# Nanobody mutations against a glutathione peroxidase

The target was glutathione peroxidase from *Caldimonas brevitalea*.

Target sequence: MPDRLSIDPKSPHHIAAVFQHEVAIRFNGKERFDVEEYCISEGWIRVPAGKTLDRKGKPLMIKLKGKVEASYK

Starting nanobody, numbered sequentially along the chain: QVQLQESGGGLVQPGGSLRLSCAASGDDVSSYTLGWYRQSPGKQRELVATILSSGSTDHVYSVKGRFTISRENAKNAWYLQMNSLKPEDTGVYYCHALRFSRPGSWGQGTQVTVSS

Predicted starting complex, target first:
Amino acid sequence: MPDRLSIDPKSPHHIAAVFQHEVAIRFNGKERFDVEEYCISEGWIRVPAGKTLDRKGKPLMIKLKGKVEASYK
Amino acid sequence: QVQLQESGGGLVQPGGSLRLSCAASGDDVSSYTLGWYRQSPGKQRELVATILSSGSTDHVYSVKGRFTISRENAKNAWYLQMNSLKPEDTGVYYCHALRFSRPGSWGQGTQVTVSS
């Protein structure tokens, strides 16, 4: 599994070949479904902060620090 | 697995407009990263536009200002509004849905032809 992976096709961390398979993300032992990017070595996931918007009207993204596991299903 | 069906393709003159729709079934797409891709004859499938579950959008440079992706989670659907169409926009347009912890999915494609 890549150490860092983004769901966003425009990200430099997006790897299209990896997404030809189903990729499961667990954060602190719980499977997450709202992840937009992860990094295993740095120990974070990036998720939307509910419906909070930034100054440009886009959803606020936050990093949650913890144990990240990624696997193919 | 989510199943996807495109609609709205067709033949249009340069400068014209089309609106593509993608209808999803089998799963709720509100948490998915949704996209439109296109494939011209003899070329690889290329990204056109994306819209994240957060609502954030991005468009490739060649369509910026002319195409707009949008999503309607209540209808489990997303769209590509294509304005100021050029012959270079001709190709098969595919919708795509992707998220972690679910299989990704492609539509069957809809033909868009821009010619006089």

All structures and outcomes here were computed predictions, not laboratory measurements.

## Round 1

The nanobody received glutamine in place of Leu52 (CDR2) and serine in place of Leu98 (CDR3). Leu52 had rested against target Asp8 and Glu36, and Leu98 against target Ile7 and Phe19. The predicted effect was negative. No reliable pose emerged, possibly because both mutations removed nonpolar surface.

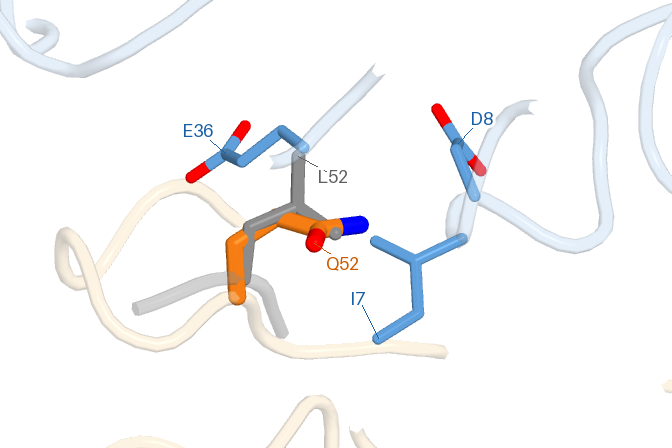
Glutamine (orange) in place of Leu52 (gray), with target Ile7, Asp8 and Glu36 (blue). Throughout, dashed lines are the polar contacts of just the one model drawn; only those that persist from model to model count as bonds in the text.

## Round 2

Methionine was tried in place of Thr57 (CDR2), which grazed target Lys58, and valine in place of Phe100 (CDR3), which nestled among target Leu5, Ile7, Phe19, Val23, Ile25, Val35 and Tyr38. The pair had a negative predicted effect. Docking became uncertain, perhaps because valine could not fill that hydrophobic pocket.

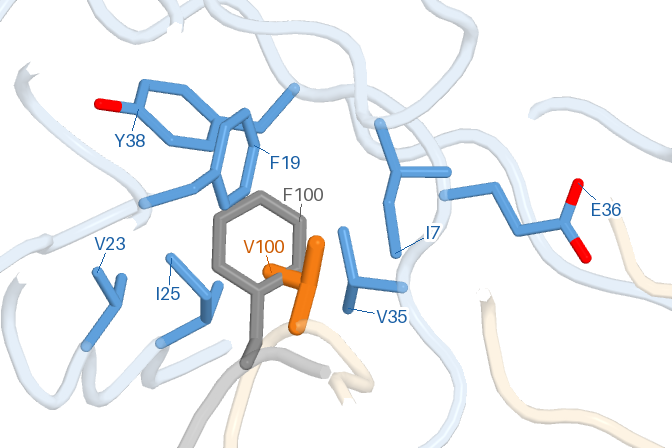
Valine in place of Phe100, with target Ile7, Phe19, Val23 and Tyr38.

## Round 3

This round put serine in place of Thr50, which lay against target Pro9, and phenylalanine in place of Leu52, beside target Asp8 and Glu36. The effect was predicted to be negative. With no dependable pose, neither CDR2 mutation could be singled out.

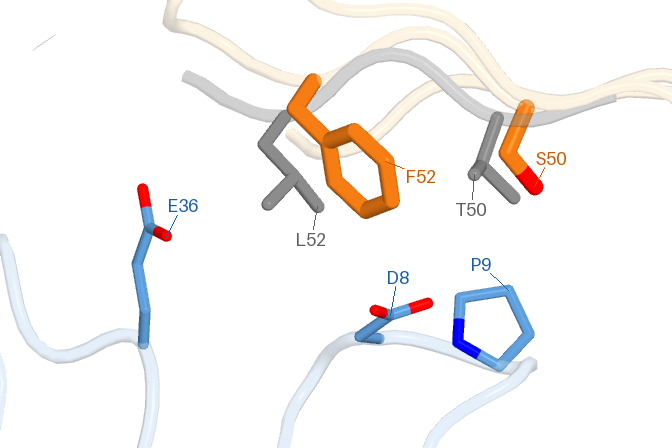
Serine in place of Thr50 and phenylalanine in place of Leu52, with target Asp8, Pro9 and Glu36.

## Round 4

Lysine in place of Ser53, a hydrogen-bond partner of target Glu36, accompanied asparagine in place of Leu98, next to target Ile7 and Phe19. Their predicted effect was negative, so the starting nanobody remained the working design. The pose was unresolved; as in round 1, a polar residue at 98 may have suited its hydrophobic neighbors poorly.

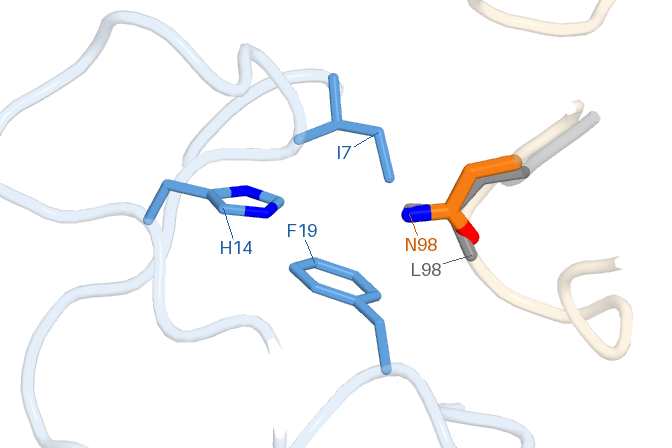
Asparagine in place of Leu98, with target Ile7, His14 and Phe19.

## Round 5

Phenylalanine in place of Leu52, beside target Asp8 and Glu36, was now paired with glycine in place of Ser56, which skimmed target Lys58 and Pro59. The predicted effect was positive, and both mutations entered the working design.

Phe52 contacted target Asp8 and Pro59, while Gly56 stayed peripheral. Binder Thr57 gained a backbone hydrogen bond with target Gly57, and binder Asp58 a salt bridge with target Lys58. Glycine's flexibility may have let CDR2 settle closer. Given round 3, the value of Phe52 apparently depended on its companions.

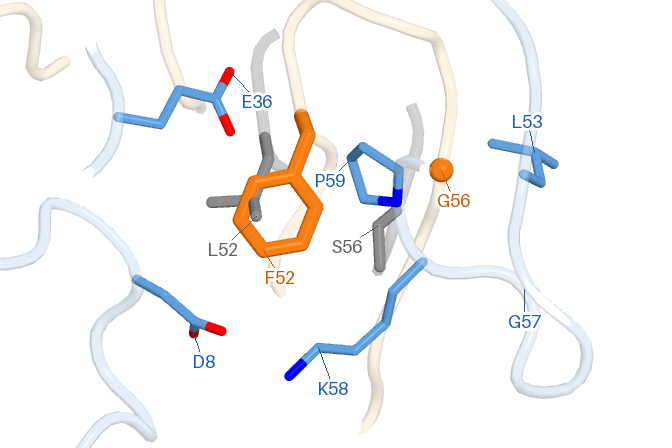
Phenylalanine in place of Leu52 and glycine in place of Ser56, with target Asp8, Gly57, Lys58 and Pro59.

## Round 6

The mutations were methionine in place of Phe52, alanine in place of Ser54 and isoleucine in place of Arg99. The old residues had touched target Asp8 and Pro59, Pro59, and Phe33, respectively. Together they had a negative predicted effect. No trustworthy pose was available to explain it.

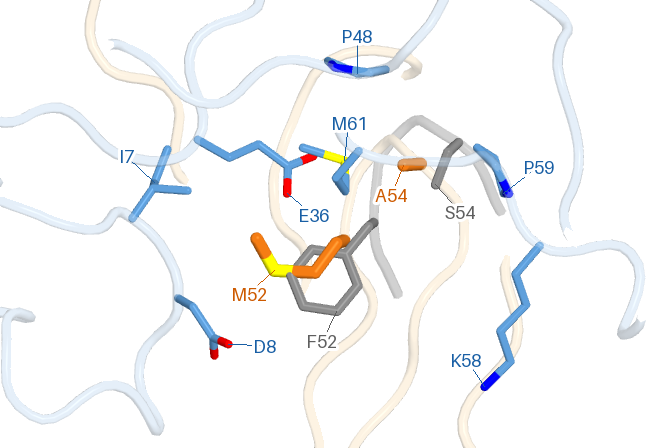
Methionine in place of Phe52 and alanine in place of Ser54, with target Asp8, Pro48 and Pro59.

## Round 7

Glutamine in place of Thr57, backbone-bonded to target Gly57, came with valine in place of Ser101, which hydrogen-bonded to target Glu31 and the Val23 backbone and touched Phe33. The prediction showed a negative effect. The pose was uncertain, though valine could not have kept serine's side-chain hydrogen bond.

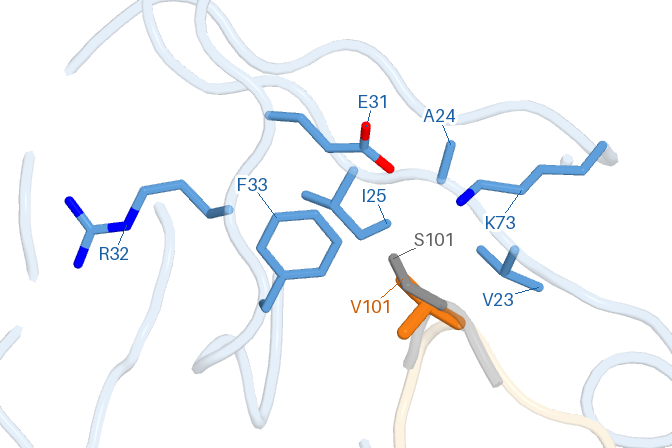
Valine in place of Ser101, with target Val23, Glu31 and Phe33.

## Round 8

The nanobody took lysine in place of Ser54, which touched target Pro59, and valine in place of Leu98, against target Ile7 and Phe19. A large positive effect was predicted, and both mutations were carried forward.

Lys54 reached target Pro48, and Val98 retained leucine's partners. Binder Gly104 gained a backbone hydrogen bond with target Phe19, while Ser101 lost its bond to target Glu31. A smaller but still nonpolar residue at 98 may have let CDR3 sit closer, although neither mutation was tested alone.

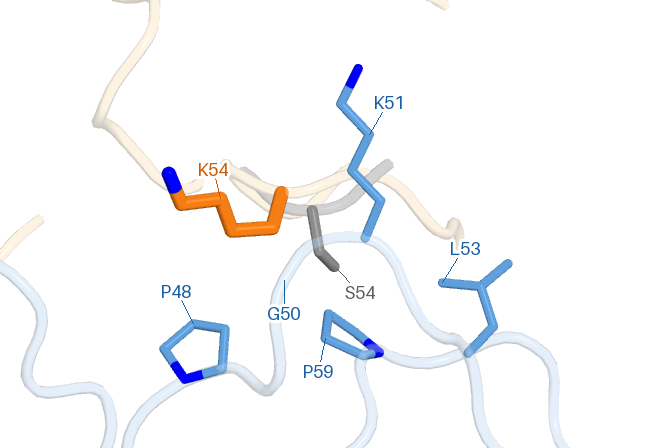
Lysine in place of Ser54, with target Pro48, Lys51 and Pro59.

## Round 9

Threonine in place of Asp28 (CDR1) joined isoleucine in place of Lys54 and alanine in place of Pro103. Asp28 had no stable contact, Lys54 lay on target Pro48, and Pro103 had initially touched target Glu22. The combined predicted effect was positive, and the working design kept all three.

Ile54 packed against target Pro48, Lys51 and Pro59, Ala103 met target His21, and Thr28 still made no lasting contact. Isoleucine plausibly suited the proline rings and lysine's hydrocarbon stem, but its contribution was not isolated.

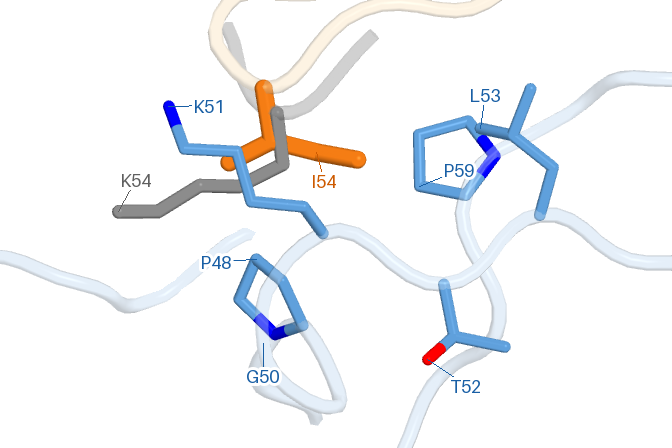
Isoleucine in place of Lys54, with target Pro48, Lys51 and Pro59.

## Round 10

The only mutation was serine in place of Gly104, whose backbone hydrogen-bonded to target Phe19. Its predicted effect was positive, and it was retained. Ser104 preserved that bond, added another to the Phe19 backbone and packed against the residue. Its small hydroxyl side chain probably helped anchor CDR3.

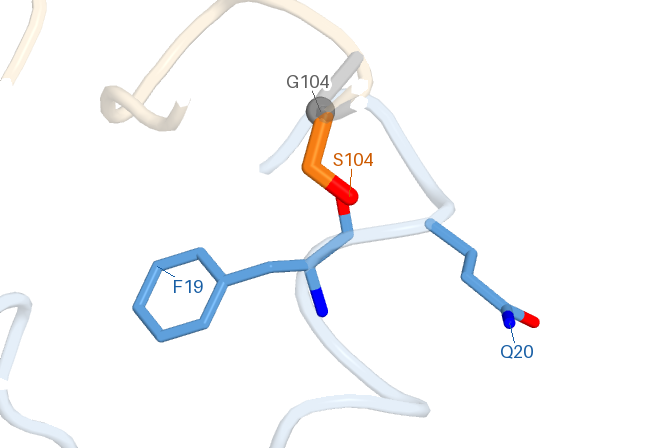
Serine in place of Gly104, with target Phe19 and Gln20.

## Round 11

Serine was tested in place of Gly56, which brushed target Leu53 and Gly57, with glycine in place of Ser101, which contacted target Val23 and Phe33. The predicted effect was strongly negative.

Ser56 touched target Pro59. Gly101 kept the backbone bond to Val23 but left Phe33, which binder Arg99 now contacted. Binder Phe52 lost target Lys58 and Pro59, and binder Thr33 lost target Ile7. A side chain at 56 may have displaced CDR2, while glycine may have loosened CDR3.

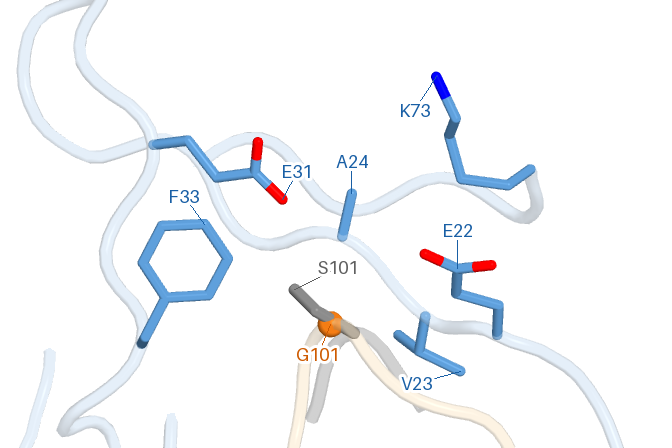
Glycine in place of Ser101, with target Val23, Glu31 and Phe33.

## Round 12

Serine in place of Ile54, on target Pro48, Lys51 and Pro59, was combined with proline in place of Phe100, the hydrophobic pocket's occupant. A large negative effect was predicted.

Ser54 lost Lys51, and Pro100 touched only target Ile25 and Phe33. Binder Phe52 and Asp58 also lost packing. New hydrogen bonds, from Ser54 to target Glu36 and from Ser101 to target Glu31, apparently could not offset a largely vacated pocket.

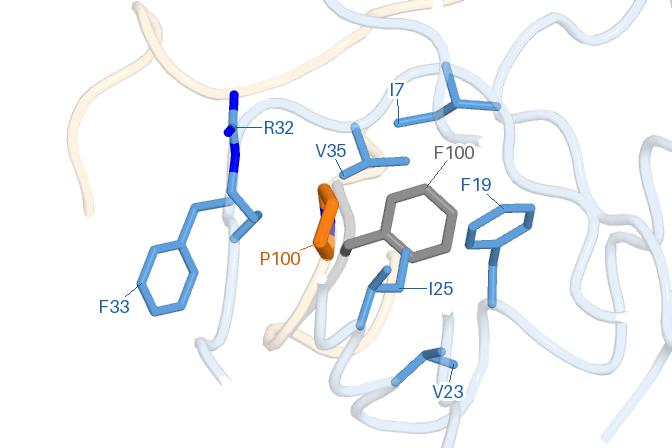
Proline in place of Phe100, with target Ile7, Phe19, Ile25 and Phe33.

## Round 13

This round introduced tyrosine in place of Arg102, near the like-charged target Lys73, and histidine in place of Ser104, bonded to target Phe19. Their predicted effect was sharply negative. No credible pose remained, so any relief of charge repulsion may have been outweighed by added bulk or the lost hydroxyl at 104.

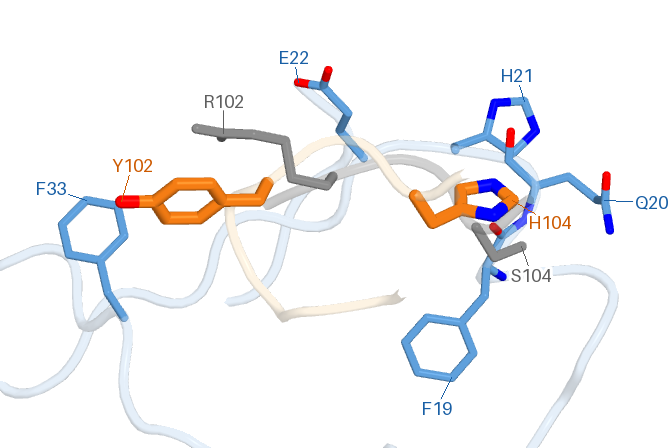
Tyrosine in place of Arg102 and histidine in place of Ser104, with target Phe19, His21 and Glu22.

## Round 14

Asparagine in place of Ser101, beside target Val23 and Phe33, accompanied leucine in place of Ser104, on target Phe19. The effect was negative in the prediction. Asn101 kept its contacts and added a hydrogen bond to target Glu31. Leu104 retained the backbone bond and packing but lacked serine's extra hydrogen bond, possibly the costlier change.

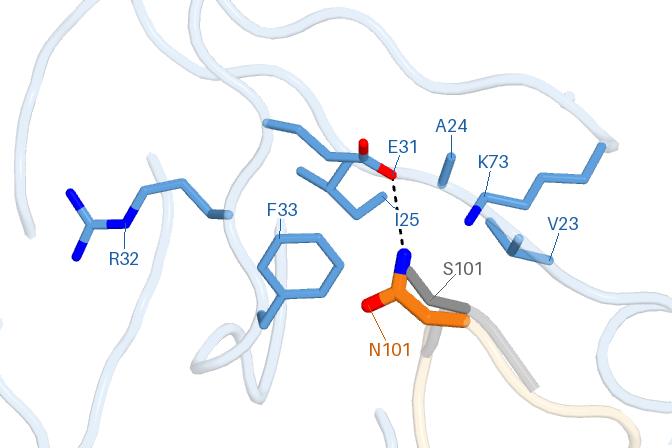
Asparagine in place of Ser101, with target Val23, Glu31 and Phe33.

## Round 15

Aspartate was tested alone in place of Ile54, which contacted target Pro48, Lys51 and Pro59. It had a large negative predicted effect. Asp54 kept only Pro59, binder Thr57 lost its bond to target Gly57, and binder Thr33 and Phe52 lost packing. A short carboxylate probably matched this patch poorly, whereas the earlier lysine had offered a long hydrocarbon stem.

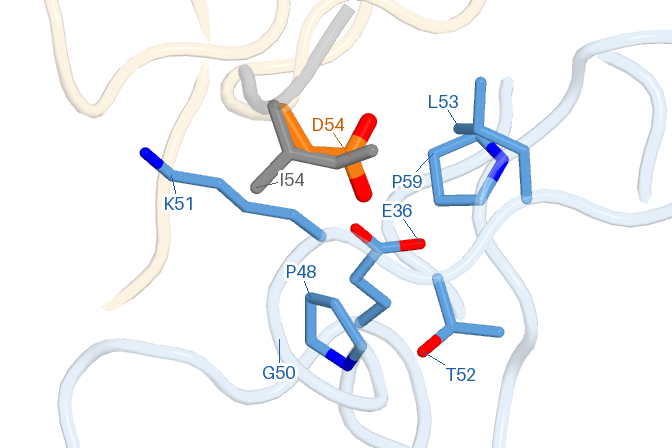
Aspartate in place of Ile54, with target Pro48, Lys51 and Pro59.

## Round 16

The single mutation was arginine in place of Asp58, which formed salt bridges with target Lys10 and Lys58 despite lying near target Asp8. The predicted effect was strongly negative. Arg58 paired with Asp8 but lost the lysine bridges and brought positive charge near target Lys58. Binder His59 lost its hydrogen bond to target Lys10, and Ile54 left target Lys51. The lysines appeared to govern the charge preference here.

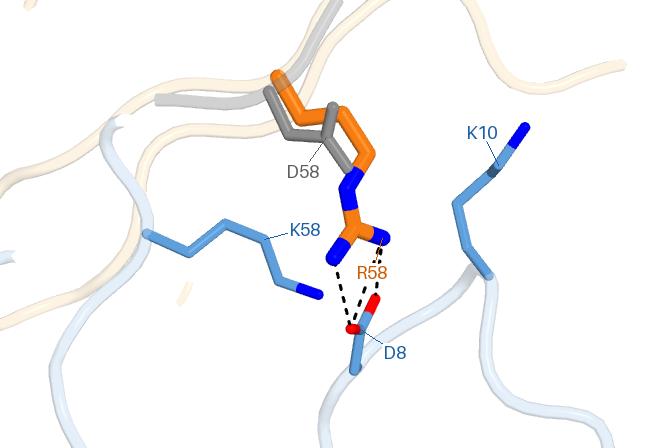
Arginine in place of Asp58, with target Asp8, Lys10 and Lys58.

## Round 17

Phenylalanine in place of Gly56, loosely touching target Leu53 and Gly57, came with threonine in place of the salt-bridging Asp58. The pair's predicted effect was large and negative. Phe56 took up target Lys58 and Pro59 as Phe52 lost them, Thr58 only grazed target Lys10, and binder Thr33 left target Ile7. Crowding and lost charge pairing may both have contributed.

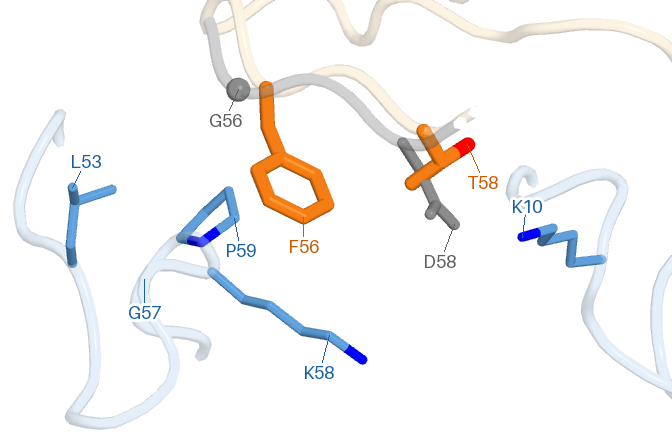
Phenylalanine in place of Gly56 and threonine in place of Asp58, with target Lys10, Lys58 and Pro59.

## What the predictions favored

The best design was the working design from round 10, with a confidently modelled interface and a large positive predicted effect relative to the start.

Final sequence: QVQLQESGGGLVQPGGSLRLSCAASGDTVSSYTLGWYRQSPGKQRELVATIFSIGGTDHVYSVKGRFTISRENAKNAWYLQMNSLKPEDTGVYYCHAVRFSRASSWGQGTQVTVSS

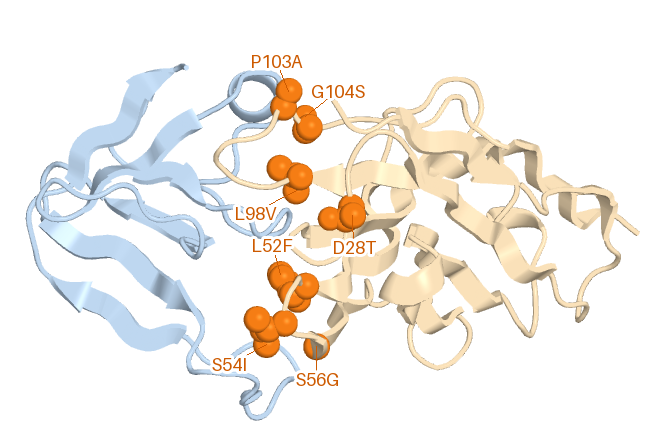
The final complex, with the target pale blue, the nanobody pale orange and side chains differing from the start as orange spheres.

In CDR3, the predictions favored a large aromatic residue, Phe100, in the target's hydrophobic pocket and a compact nonpolar Val98 against target Ile7 and Phe19. Small serines at 101 and 104 suited the backbone hydrogen bonding to target Val23 and Phe19.

In CDR2, they favored Phe52 and a hydrophobic Ile54 against the target's proline-containing loop, glycine at 56, and an acidic Asp58 between target Lys10 and Lys58. Binder Thr33, Leu47 and Thr50 supplied further packing on target Ile7, Pro9 and Lys10.

The clearest things to avoid were aspartate at 54 and arginine at 58, each tested alone. Smaller residues at 100, polar ones at 98, bulky ones at 104 and restored side chains at 56 were also disfavored, though only in combination with other mutations.